Student: The target is a bacterial cobalamin-binding protein: MGEFGPLTQAVIDGNGKKVLELVSKALGEKATPASILSEHLIPGMIEVGKLMAEGEYFIPEVLKSAKSMNGALEILEPLLAQGGRESAGYVIMGTVDGDIHDIGKNLVCMLLKGSGFEVVDLGVSVPLAKFVEAAKAKDGKIILGLSALITPTLDEMPVVIKAIEEAGLRSRVKIMVGGAPVTKEFAESIKADGTAPDAPSAVTLAKSLLAA
The starting design is a 94-residue minibinder: SREEKKEELEELFREFIRLVLEAYEESGNFDEDDLRDFERYMEALFENLIDNAPEGPVDEEDFERIASDFGPPTPDPFRELFKELLEAFKDFQQ

This is the structural model for those sequences.
């Protein structure tokens, strides 16, 4: 009964059956899909991200919570689409070539989806060409999120940014970069549009970049 | 040989995975399906690390970032195995 309501706590605990039960109950009681997501589900995943940053949660706990959240999203996303929900934006995410970092990226993807973004997750060790192809496939202003965990692969980030420029896409593609070795100074040096130190901050940054 | 180094690294990854799964199974917070999902995640991650290993030197801090998401870095069996993994991975990179 602590700090969180039962649905939020079920997400934190990774209790997929309880999450689905409580989502279905809330829908039956006429709660809107958007309110279920924003008031109960997203706060749970934010707490999971905090627990991970604090060293209390690791990959097994995060995967379990993420699985429970994905189960809820499978129910809610079609209902949100029927309601004419306006997209918050379009985000392409990937870990740069030669890098395998994905748990932080996956958390960012999940929070973005829960916040109303359309997200295409290209995975890890993503070849340069795949970033460019994905950006070309979507018209309009989009966000490209690049992730790295190890120092040797940081140099791939400016290669991607240059390729986006050479493809003529840079004016409409906002680029955010992240991962433990990425500093604000590095992000500025490669002319990324921004960097965030954690998953909730990355969502805030994405909203900010699209509003500018 | 490179094949011998790869096999040694794979054996160390399997041992690491086994220790992590045992710890989480003993916690009682994860059912068989959860542990299977986590095992598959770790196997895929390590397979990608081997197949896509960067040519540049990966230092202890970089490798620690890779490994630290799987569990606390401080229990003695994990710490000892982590050091072996790091050395084997450095050796494989050469």
How does it sit?

Tutor: Mainly through its second and third helices. Binder F38, Y41 and F70 gather around target I59, while binder D34 and D37 form salt bridges with target K64 and K67. All structures and outcomes here are computed predictions, not measurements. Edited residues are always the binder's, and their contacts the target's.

Student: N29's backbone hydrogen-bonds to K64, N52 touches S125, and D69 contacts M52 and I59. Suppose N29->K/N52->A/D69->S were introduced. What would happen to binding?

Tutor: It is predicted to improve, making this the running best. K29 and S69 keep the backbone bonds to target K64 and I59, and A52 grazes G98 and I150. The contacts offer no clear cause.

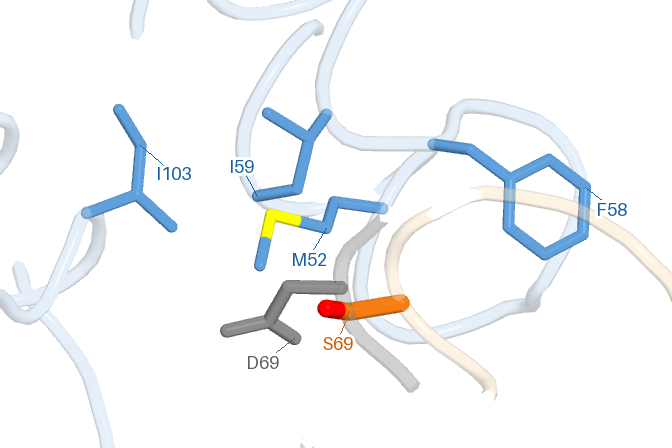
D69->S near target M52, F58 and I59, with the old side chain gray, the new orange and target residues blue. These views use one predicted model apiece and draw its polar contacts as dashes; the description keeps to bonds found in a majority of the models.

Student: D62 lies against I150 and hydrogen-bonds to T151. Quick check on D62->Y: gain, loss or wash?

Tutor: A predicted loss. The pose shifts and tyrosine rests on L149 and A180. Its bulk probably cannot replace the carboxylate's bonds to T151.

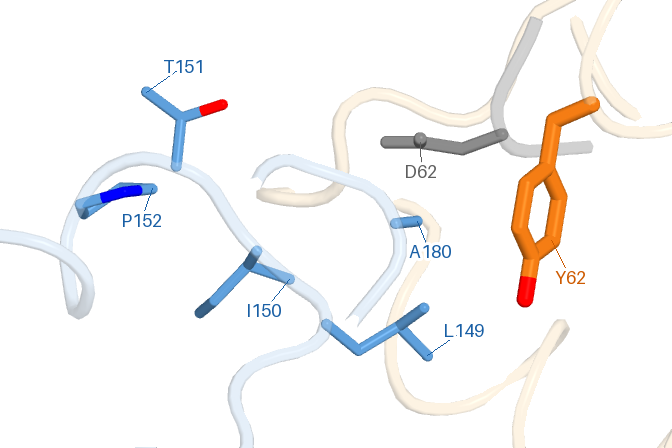
D62->Y near target L149, I150, T151 and A180.

Student: N48 touches I100. Is N48->Q expected to enhance or reduce affinity?

Tutor: To reduce it, by prediction. Glutamine still touches I100, so a longer amide apparently adds nothing useful.

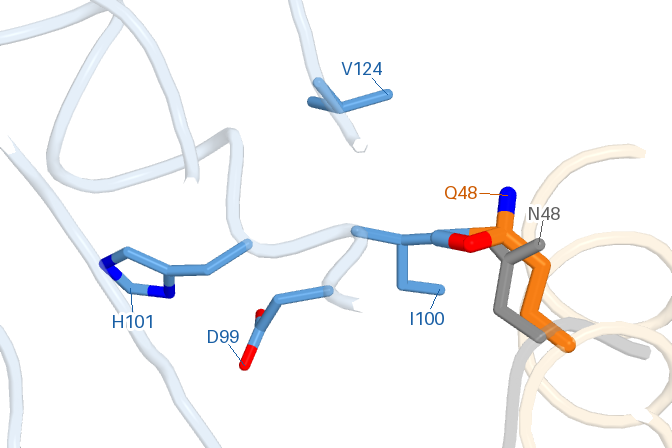
N48->Q near target D99, I100 and H101.

Student: K29's backbone bonds to K64, L45 contacts I100, and D59 grazes T151. Is K29->Y/L45->A/D59->P likely to harm binding?

Tutor: No, likely beneficial, and it becomes the running best. Y29 lies against K64 and hydrogen-bonds to D13's backbone, P59 rests on T151, and A45 has no steady partner. Either new contact might help.

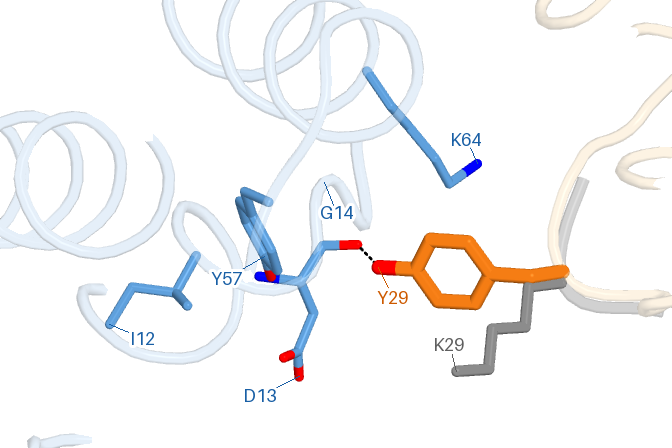
K29->Y near target D13, Y57 and K64.

Student: F38 covers I59, P60 and L63; Y41 contacts I59, L63 and H101; I66 touches L149. What would F38->I/Y41->H/I66->L do?

Tutor: Predicted binding weakens sharply. I38 keeps only P60, H41 meets L63 and I103, and L66 skims H101. Both smaller replacements at 38 and 41 leave target I59, probably exposing hydrophobic surface.

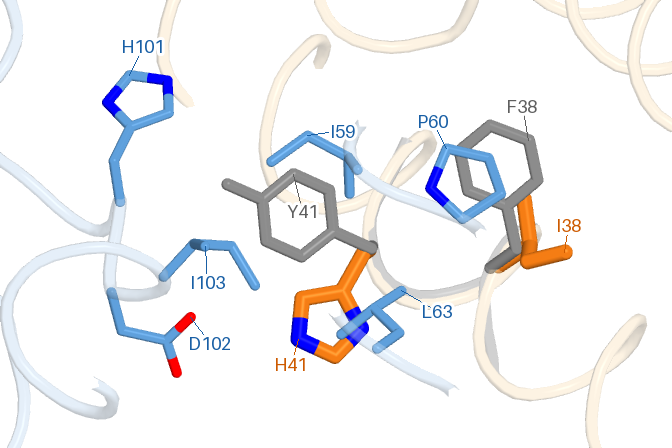
Y41->H and F38->I near target I59, P60 and L63.

Student: And Y41->A alone, removing that ring from I59, L63 and H101: gain, loss or wash?

Tutor: A large predicted loss. Alanine hardly reaches L63 and I103. This isolates Y41, whose ring likely fills space that a methyl cannot.

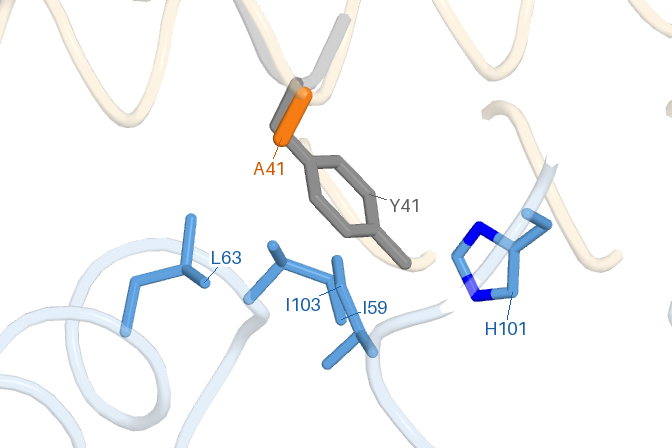
Y41->A near target I59, L63, H101 and I103.

Student: Y41 sits on that patch, V58 touches P152, and D62 bonds to T151. Should Y41->M/V58->L/D62->H raise or lower affinity?

Tutor: It is expected to lower it greatly. No reliable pose emerges, so new contacts are unknown. Replacing both Y41 and D62 plausibly removes two anchors.

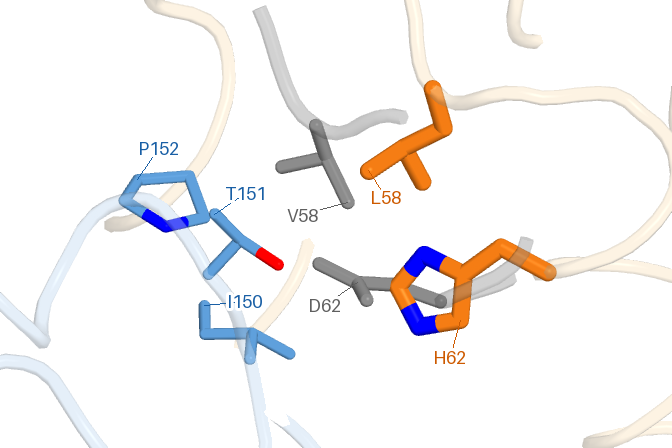
D62->H and V58->L laid onto the earlier pose, near target I150, T151 and P152.

Student: Y29 contacts D13 and K64, A44 touches H101, and S69 pairs backbones with I59. Would Y29->D/A44->L/S69->K hurt?

Tutor: Yes, it is likely harmful. D29 has only a backbone bond to K64, L44 grazes H101, and K69 adds M52 while keeping I59. Losing the tyrosine's contacts may be responsible.

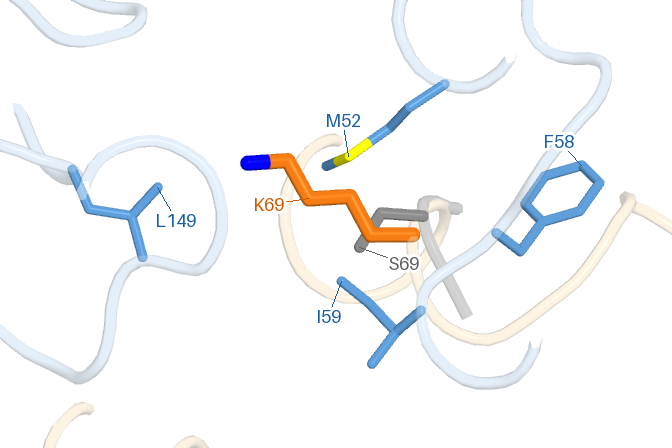
S69->K near target M52, F58 and I59.

Student: Y24 rests on P60, A44 on H101, and D62 bonds to T151. Suppose we had Y24->R/A44->E/D62->N?

Tutor: Binding would probably weaken greatly. R24 gains a salt bridge with E61, but E44 approaches the like-charged D102, and N62 trades T151 for L149 and A180 as the pose shifts. Repulsion and lost bonds may both contribute.

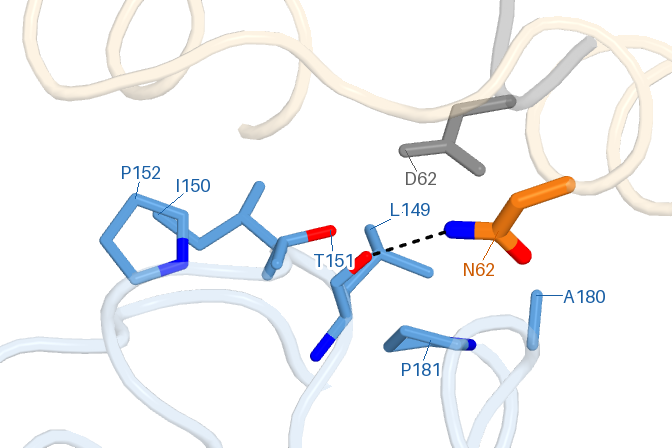
D62->N near target L149, T151 and A180.

Student: P59 touches T151, I66 touches L149, and F70 touches I59. P59->T/I66->W/F70->Y: gain, loss or wash?

Tutor: A heavy predicted loss. T59 has no steady contact, W66 stays on L149, and Y70 only brushes F58, I59 and P60. Larger side chains may disturb the fit.

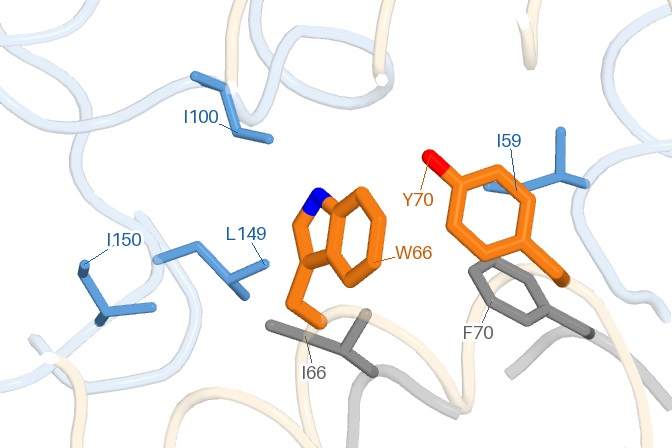
F70->Y and I66->W near target I59, I100 and L149.

Student: Y29 contacts D13 and K64, L49 grazes I150, and I66 meets L149. Would Y29->H/L49->E/I66->V enhance or reduce affinity?

Tutor: A reduction is expected. The pose shifts, H29 makes only a backbone bond to K64, and neither E49 nor V66 holds a contact. Reduced hydrophobic packing is a plausible cause.

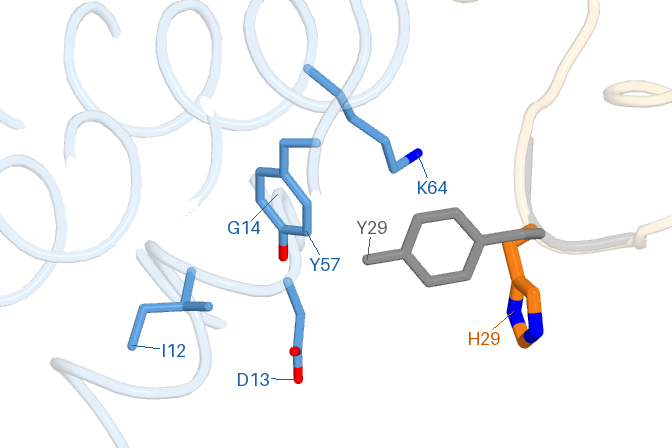
Y29->H near target D13, Y57 and K64.

Student: F38 and F70 both contact I59, and D62 bonds to T151. Is F38->H/D62->M/F70->M likely to be harmful?

Tutor: Yes, severely so in the prediction, with no dependable pose. Methionine lacks aspartate's hydrogen-bonding oxygens and histidine is more polar than phenylalanine, but the blame cannot be divided.

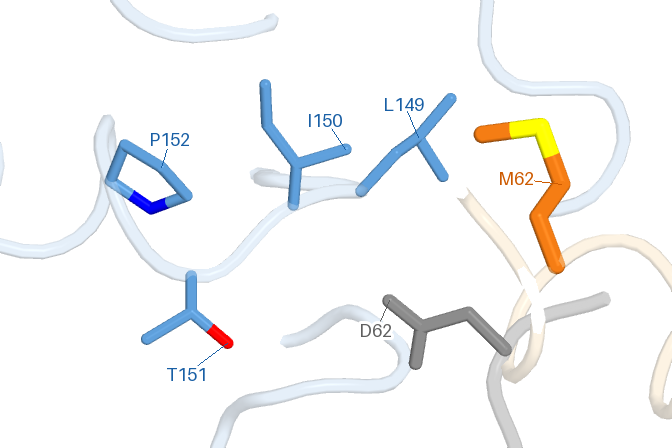
D62->M near target L149, I150 and T151.

Student: F38 and Y41 share I59 and L63, while D62 holds T151. What would follow from F38->L/Y41->L/D62->N?

Tutor: Much weaker predicted binding. L38 keeps only P60, L41 barely reaches the patch, and N62 bonds to A180's backbone instead. Leucine seems too small here, and asparagine again leaves T151.

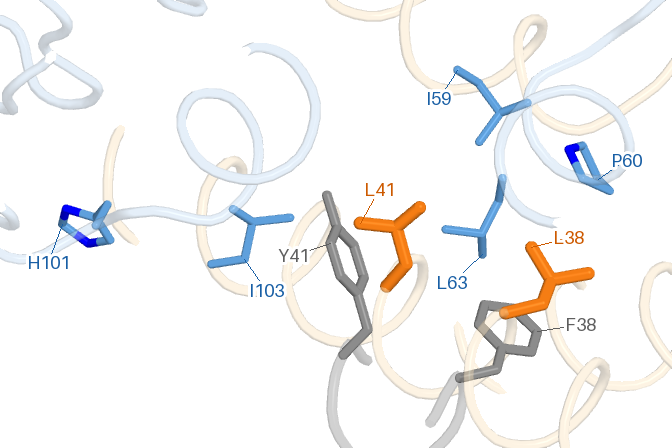
Y41->L and F38->L near target I59, P60 and L63.

Student: Y24 rests on P60. Is Y24->F a gain, loss or wash?

Tutor: A predicted loss. Phenylalanine still covers P60, and the hydroxyl had no evident target partner in the running best. Binder N48 loses target D99, but the cause is unclear.

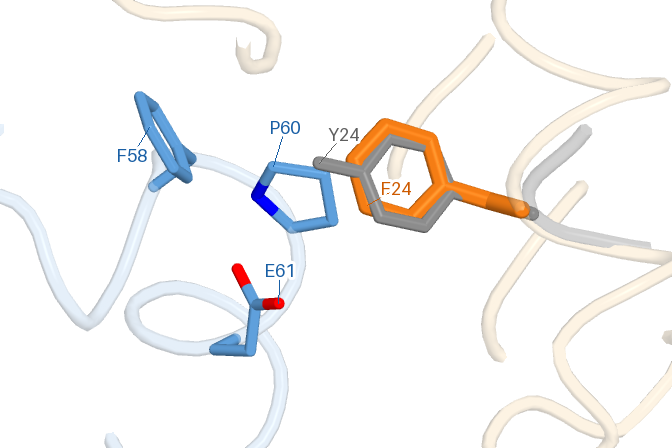
Y24->F near target F58, P60 and E61.

Student: N48 touches D99 and I100. Is N48->L expected to enhance or reduce affinity?

Tutor: It is expected to enhance it, giving a new running best. Leucine keeps both contacts and adds L149 and I150. Since glutamine fared worse, hydrophobic bridging between these two target loops is the likely benefit.

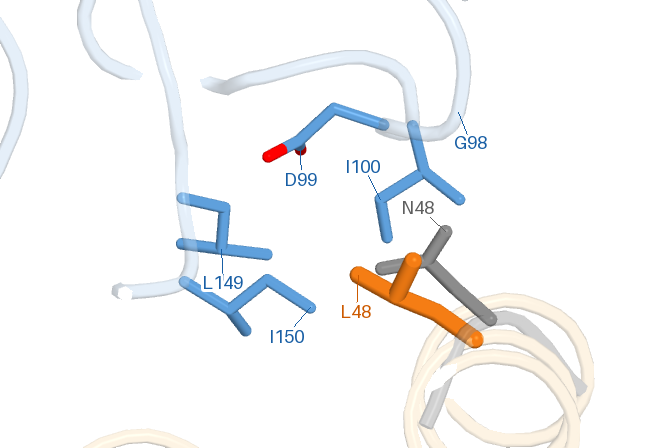
N48->L near target D99, I100, L149 and I150.

Student: Which design is best overall?

Tutor: That one, carrying N29->Y/L45->A/N48->L/N52->A/D59->P/D69->S, with a confident interface and far better predicted binding than the start: SREEKKEELEELFREFIRLVLEAYEESGYFDEDDLRDFERYMEAAFELLIDAAPEGPVPEEDFERIASSFGPPTPDPFRELFKELLEAFKDFQQ

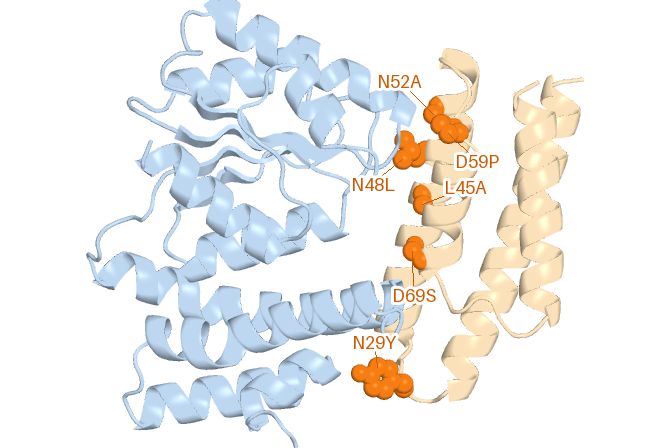
The final complex, target pale blue and binder pale orange, with changed side chains as orange spheres.

Student: So what does this target want?

Tutor: The predictions favor large aromatics over target I59, P60 and L63: binder Y41 most clearly, with F38 and F70 supported only by combined edits. They favor aspartate at 62 bonding to target T151, leucine at 48 between target I100 and I150, and tyrosine over phenylalanine at 24. Binder Y29, P59 and I66 look useful, though never isolated, and the salt bridges to target K64 and K67 remain untested. Avoid shrinking Y41, replacing D62, lengthening the amide at 48 and, more tentatively, placing negative charge beside target D102.